Side-chain changes in a minibinder against a GerMN domain-containing protein

The binder covered an exposed sheet edge on the target, a GerMN domain-containing protein from a Syntrophomonadaceae bacterium, together with the neighbouring sheet face and part of a basic C-terminal tail. All structures and binding effects described here were predicted rather than measured.

Target sequence: MSVLLSTGPIENAAANASTSTSVKVLNNNITGEINADIFVYSLNGEKAQIAGSSFVVPAMSSQYDVFEIIDILQYAVEIILSDASNVLVSVWGKDADANLVAAHRFVNNELSKQDQAARQNNLASGSVRNAAGPKKKASRRRSR

Starting binder sequence: DYDLDIDIDPPRISYQLKKGVTLASVAEDIKKILEENGYTVEIIDDSLYITDKKGHPYLLRAQ

Folding the sequences together gives this model.
């Protein structure tokens, strides 16, 4: 059963603002991998997607990702887990000097939780879209 | 001036969007990059449904 985890809105308009936020996922299952989909939003009157990732977490392993939130005054992080059983998630913030920002730490039980339909079924429709506007290209690739 | 920053680091796919850019607006560009890297990709409702060669699914969901 898929689970949506959320930090809710996070205040970042401060002298020690976070310039990055990260999500840690620990799969404590002895067998079986899980999928995590991460969404980062700017909250300036509207919920605007600014970054995200999708990754596999094998049994008894961890995975993470890091996202830039420079000059973002309010933000939220959402995580969809394909299965939340024996899975722990935390969210962190770091300022420009790479110091942890304590106010932006969320341990697993501080995240709101909401059961979701299977991640693929909710978006299975007949719609097909091709980009018709000016071509836009990736500026770089990052390896971590 | 680039609207998209994508990072393919198996088993992880990550992206960063410039201000004002939506995932939907760059979805076809992401699909082409992923297909060049051996993924199978289908765009449904502006979201990317991705499968690697091992059969692992990934989802980049548009809001």
């Amino acid at each position: 059963m898929s689970v949506l985890l959320s930090t809710g809105p996070i205040e970042n308009a401060a002298a020690n603002a976070s310039t990055s936020t990260s999500v840690k996922v620990l799969n404590n299952n002895i067998t079986g991998e899980i999928n995590a989909d991460i969404f980062v939003y700017s909250l300036n009157g509207e919920k605007a997607q600014i970054a995200g990732s999708s990754f596999v977490v094998p049994a008894m392993s961890s995975q993470y990702d890091v996202f830039e939130i420079i000059d973002i005054l309010q933000y939220a992080v959402e995580i969809i887990l394909s299965d939340a059983s024996n899975v722990l998630v935390s969210v962190w913030g770091k300022d420009a000097d790479a110091n942890l920002v304590a106010a932006h730490r969320f341990v697993n039980n501080e995240l709101s939780k909401q059961d979701q339909a299977a991640r693929q079924n909710n978006l299975a429709s007949g719609s097909v879209r091709n980009a018709a506007g000016p071509k836009k290209k990736a500026s770089r690739r990052r390896s971590r | 001036d680039y609207d998209l920053d994508i990072d393919i680091d198996p088993p992880r796919i990550s992206y960063q969007l410039k201000k004002g850019v939506t995932l939907a607006s760059v979805a076809e560009d992401i699909k082409k990059i992923l297909e060049e890297n051996g993924y199978t990709v289908e765009i449904i409702d502006d979201s990317l449904y991705i499968t690697d060669k091992k059969g692992h699914p990934y989802l980049l969901r548009a809001q």

The starting binder had 63 residues. Its strand 2 paired with the target's edge between I50 and V56, strand 5 lay alongside S54 to V56, and strand 1 met the tail at R140 and R142. Each variant was built on the running best, initially this design, and all changes refer to the binder.

1. The complex between the target and the P11G variant was predicted to be tighter than the starting complex. Glycine, in the loop before strand 2, gave up proline's packing against target V56 but kept the backbone hydrogen bond to it. The pose shifted, and binder D9 reached target K135. A more flexible loop may have eased strand pairing. P11G was carried forward.

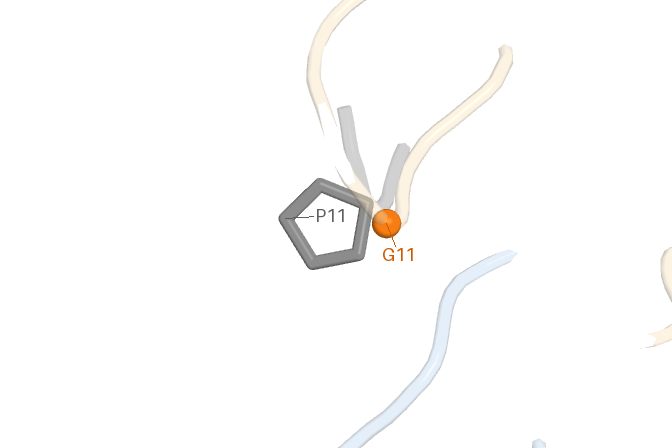
Close-up of P11G with no target residue near enough to draw; in all close-ups the old side chain is gray, the new one orange and target residues blue. Throughout, dashed lines are the polar contacts of just the one model drawn; the text follows the consensus of the predictions, so the two can differ.

2. Relative to the running best, Y58T greatly weakened the predicted association. The strand 5 tyrosine had rested against target S54, F55 and V56, whereas threonine reached only S54. The pose moved and several tail contacts disappeared. A short, branched side chain probably could not cover the surface spanned by the ring.

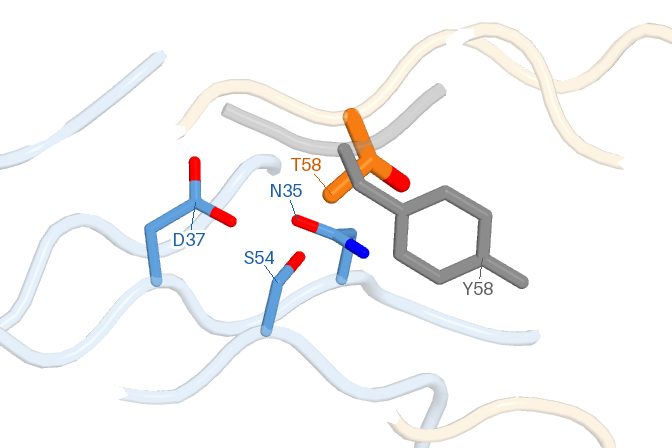
Y58T with target N35, D37 and S54.

3. The I13P variant lost much of its predicted affinity and could not be placed reliably on the target. Binder I13, in strand 2, had shared a backbone hydrogen bond with target S54. Proline lacks an amide hydrogen and fits poorly within a sheet, so it probably disrupted the pairing.

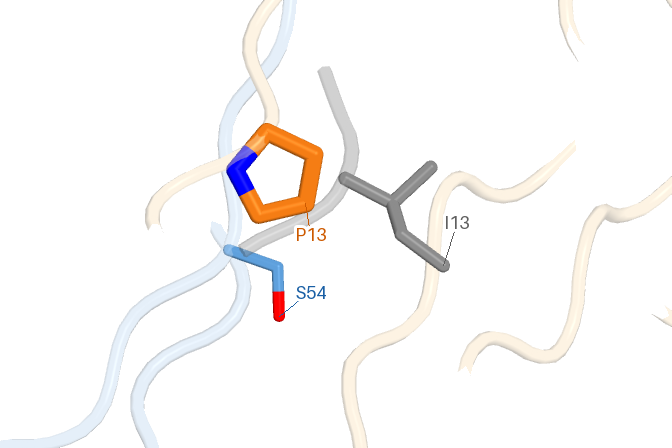
I13P with target S54.

4. With Y2D, D9Q and I33Q, binding was expected to be comparable. Binder Y2 in strand 1 had touched target R141, loop residue D9 had formed a salt bridge with K135, and helix residue I33 had met R140. None of the replacements held a stable contact, suggesting that these tail interactions contributed little.

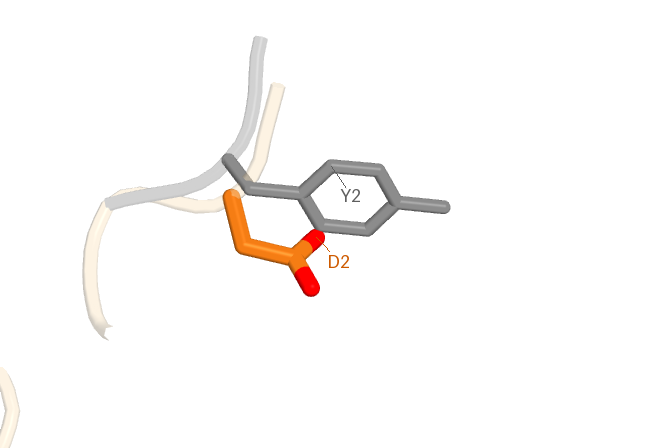
Y2D, with no target residue near enough to draw.

5. The Y58F, L60A and R61Y variant showed far poorer predicted binding, with no dependable pose. It removed the hydroxyl from the binder ring covering target S54 to V56, shortened a strand 5 leucine that grazed S54, and replaced the arginine lying against F39. Lost interactions or a disturbed binder fold could have been responsible, and no single change was isolated.

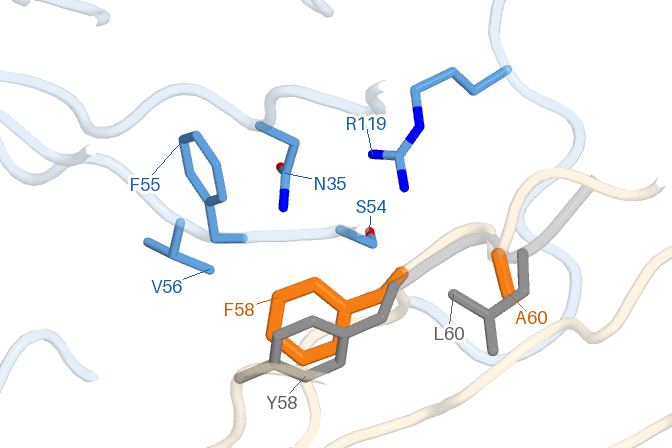
Y58F and L60A with target N35, S54, F55, V56 and R119.

6. The complex with the D3H, I44V and K54S variant was computed to be much weaker, and its geometry was uncertain. Binder D3 had hydrogen-bonded to target R142, loop residue K54 had brushed the segment around S127, and strand 3 residue I44 had no lasting contact. Losing an acid beside the basic tail may have mattered, but the three effects could not be separated.

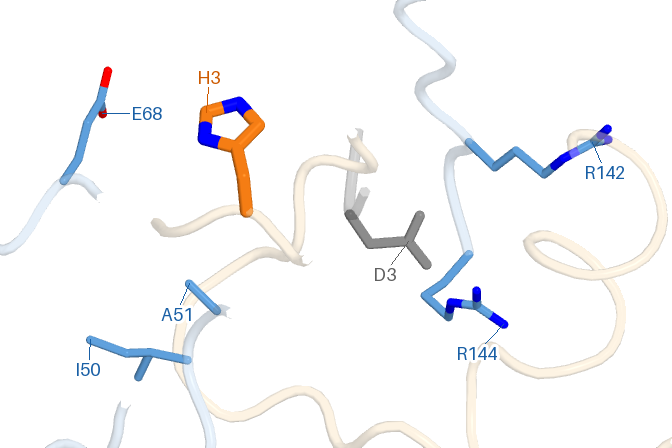
D3H with target I50, A51, E68, R142 and R144.

7. Relative to the running best, E42Q left the predicted association essentially unaltered. The strand 3 glutamate had only skimmed target L123, and glutamine made no persistent contact in the shifted pose. The charge at this peripheral position appeared dispensable.

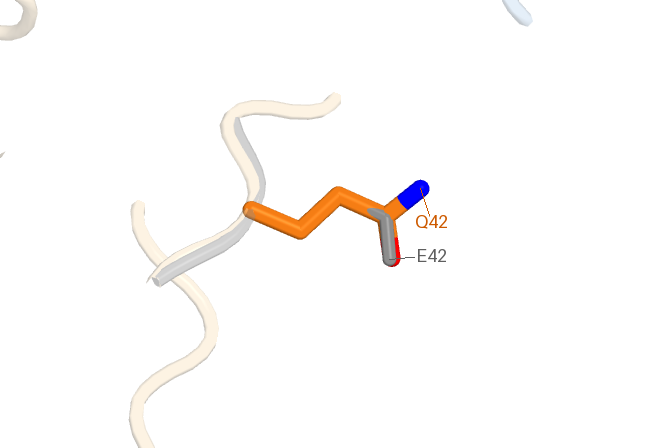
E42Q, with no target residue near enough to draw.

8. The L4Q variant kept its predicted affinity. The strand 1 leucine had marginal contact with target R140 and R141, which glutamine did not sustain. Binder Y2, D9 and I33 also left the tail, again suggesting that it was a loose partner.

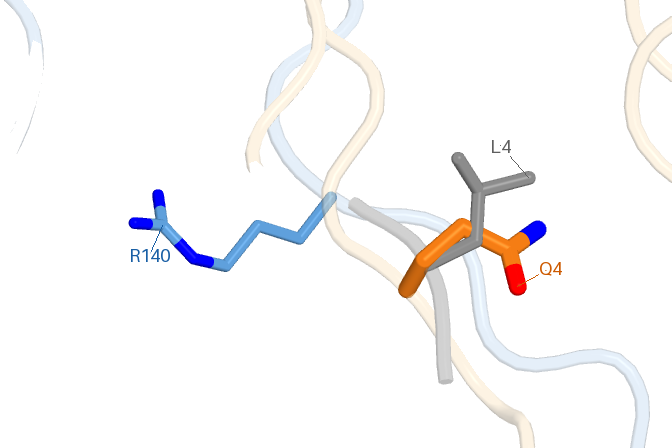
L4Q with target R140.

9. With D3E, L17H and R61D, binding was predicted to be far poorer. Binder E3 lost the aspartate's bonds to target R142, but H17 kept the contacts with I50, and D61 those with F39 and Q49. The contacts therefore explained little. Burying a polar histidine, or reversing the charge at position 61, may have been costly.

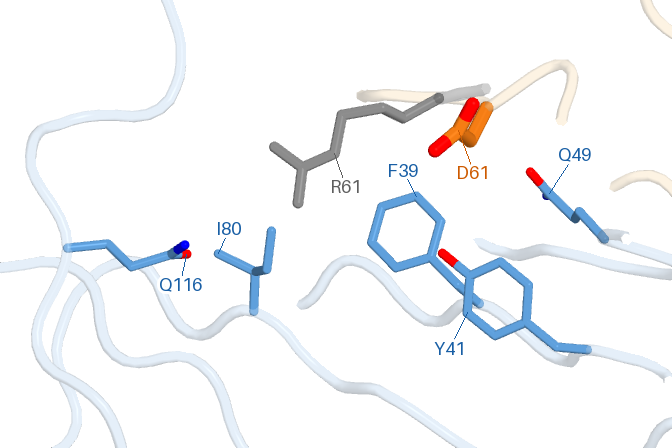
R61D with target F39, Y41, Q49, I80 and Q116.

10. The D5E, S14W, L59M and Q63R variant showed much poorer modelled binding and no trustworthy placement. Binder D5 had formed a salt bridge with target R141, S14 a hydrogen bond with D65, and L59 a backbone bond with S54, while binder Q63 had lain against Y41. Tryptophan could have crowded the paired strands where serine had fitted, although it was not tested alone.

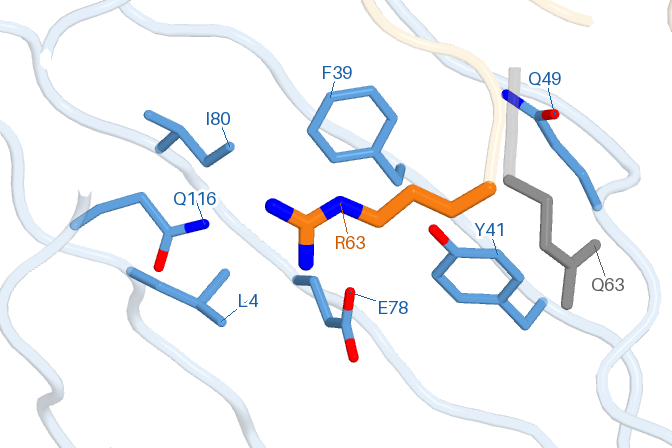
Q63R with target F39, Y41, Q49, E78 and I80 among the surrounding residues.

11. The complex with the D1M variant was predicted to be about as tight as that of the running best. Both aspartate and methionine at the binder's N terminus only grazed target R142 and S143, consistent with an exposed position having little chemical preference.

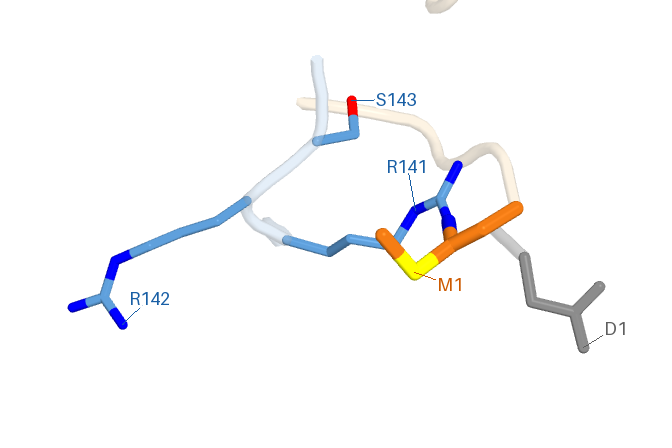
D1M with target R141, R142 and S143.

12. Together, L17K, L23I and R61K weakened the predicted association. Binder K17 kept its contacts with target I50 and added some with Q49, while helix position 23 lost a faint contact with Q49. K61 still lay against F39, but the backbone bonds from binder positions 61 and 63 to Q49 were gone. That loss, or a charge beside nonpolar I50, may have outweighed the additions.

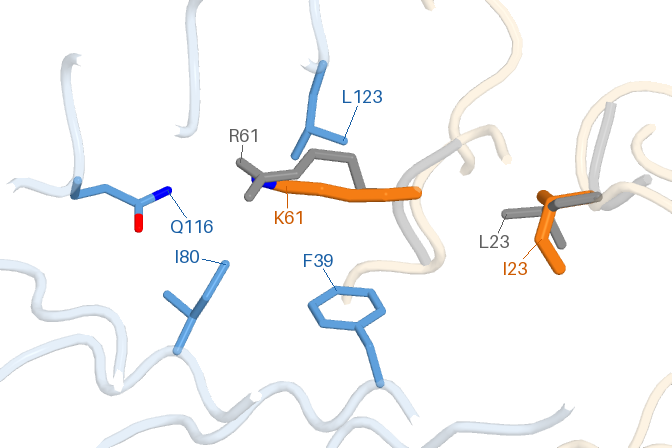
R61K and L23I with target F39, I80, Q116 and L123.

13. The S25L, I50V and T51S variant retained its computed affinity. Binder positions 25, in the helix, and 50, in strand 4, had no regular target contact before or after, and position 51 lost only a light touch on target L123 and A124. The pose adjusted, but these sites appeared tolerant.

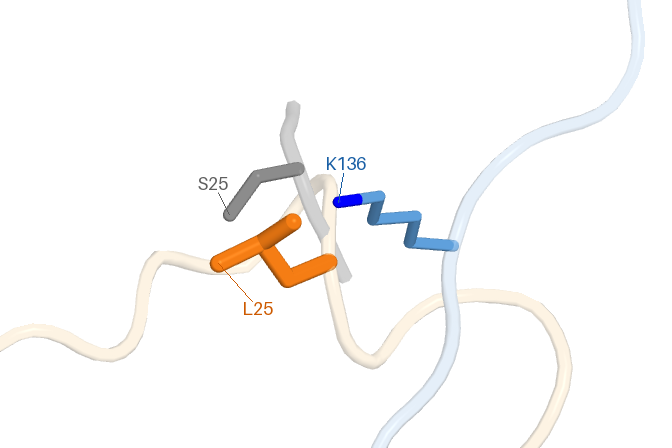
S25L with target K136.

14. With E28D, I44V and L59Y, binding was expected to be better. Binder positions 28 and 44 remained out of contact. Y59 kept the leucine's backbone bond to target S54 and added packing against D37 and F39, while binder R61 gained a hydrogen bond to Y41 and further tail contacts fell away. The broad ring was the likeliest contributor, although it was not isolated. All three changes were carried forward.

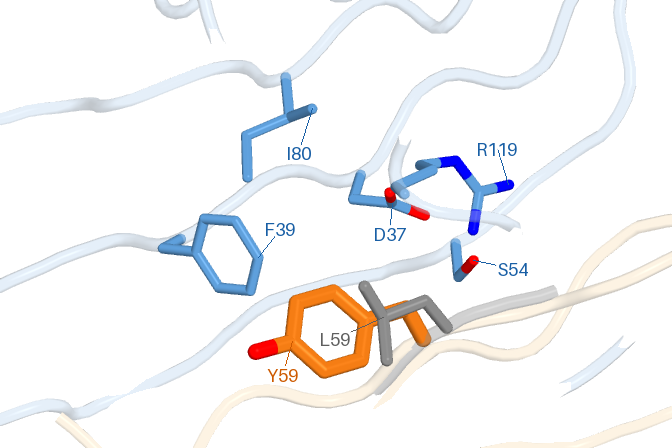
L59Y with target D37, F39, S54, I80 and R119.

15. The Y2F, P10K and S25E variant showed far poorer predicted binding and had no credible pose. None of the three original residues had held a stable target contact, so lost contacts offered no explanation. Binder P10 may have shaped the loop leading into strand 2.

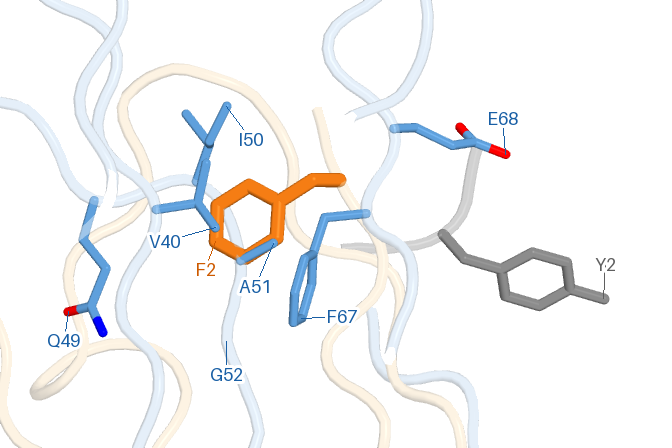
Y2F with target Q49 to G52, V40, F67 and E68.

16. The complex with the Y2F, I6L, I8P and S25E variant was predicted to be tighter than that of the running best. Binder F2 and L6 only brushed the tail, P8 lost isoleucine's slight contact with target K136, and E25 made none. In the shifted pose, binder P10 settled against target P58 and S14 bonded to S53. P8 may have stiffened the loop favorably. Because Y2F and S25E were shared with variant 15, suspicion there fell on P10K. All four changes were carried forward.

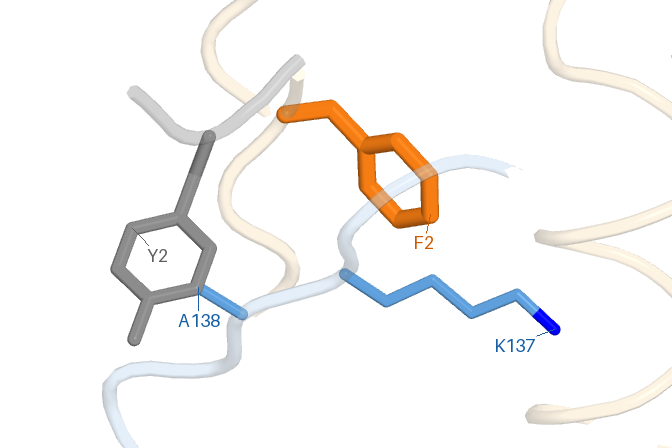
Y2F with target K137 and A138.

17. Relative to the running best, R12Q did not appreciably alter the predicted association. In strand 2, glutamine preserved arginine's packing against target F55 and its bond to the Y64 backbone, and added a bond to D65. A long polar side chain appeared sufficient without the charge.

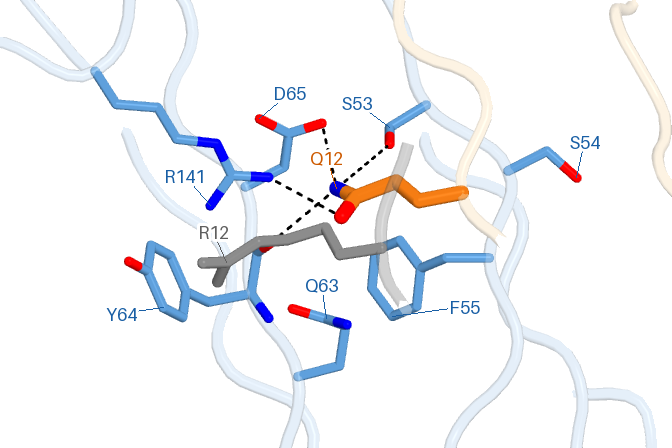
R12Q with target S53, S54, F55, Q63, Y64, D65 and R141.

Variant 16 was the best overall, with a confidently modelled interface and far better predicted binding than the start. It carried Y2F, I6L, I8P, P11G, S25E, E28D, I44V and L59Y.

Final binder sequence: DFDLDLDPDPGRISYQLKKGVTLAEVADDIKKILEENGYTVEIVDDSLYITDKKGHPYYLRAQ

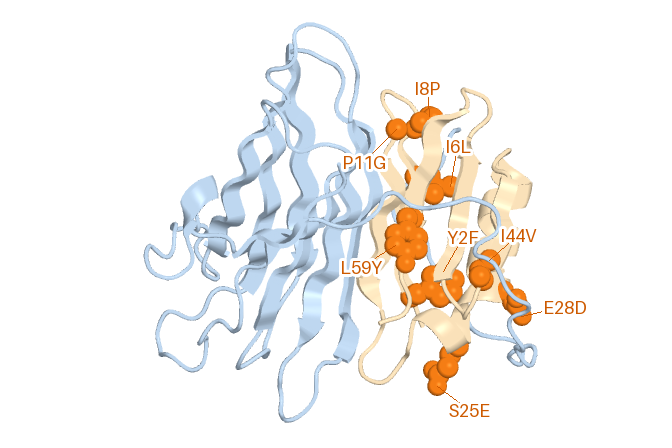
The final complex, with the target pale blue, the binder pale orange and side chains differing from the start as orange spheres.

The predictions favored a binder whose positions 11 to 17 paired with the target's edge through backbone bonds to V56, S54, G52 and I50. The preferred stretch had proline at 10 and glycine at 11, followed by a long polar residue at 12 over target F55. It retained a small hydrogen-bonding residue at 14 beside target S53 and D65, tyrosine at 15 over A51 and G52, and leucine at 17 against I50. On the sheet face, the models favored tyrosine at binder position 58 across target S54 to V56, tyrosine at 59 against D37, F39 and R119, and arginine at 61 reaching F39, Y41 and E78. Individual contacts with the basic tail appeared largely expendable. The predictions argued most directly against proline at 13 in the paired strand and a small residue such as threonine at 58. Less certainly, since they came only in combinations, they disfavored bulk at 14, polar residues at 17, and replacement of binder P10 or R61.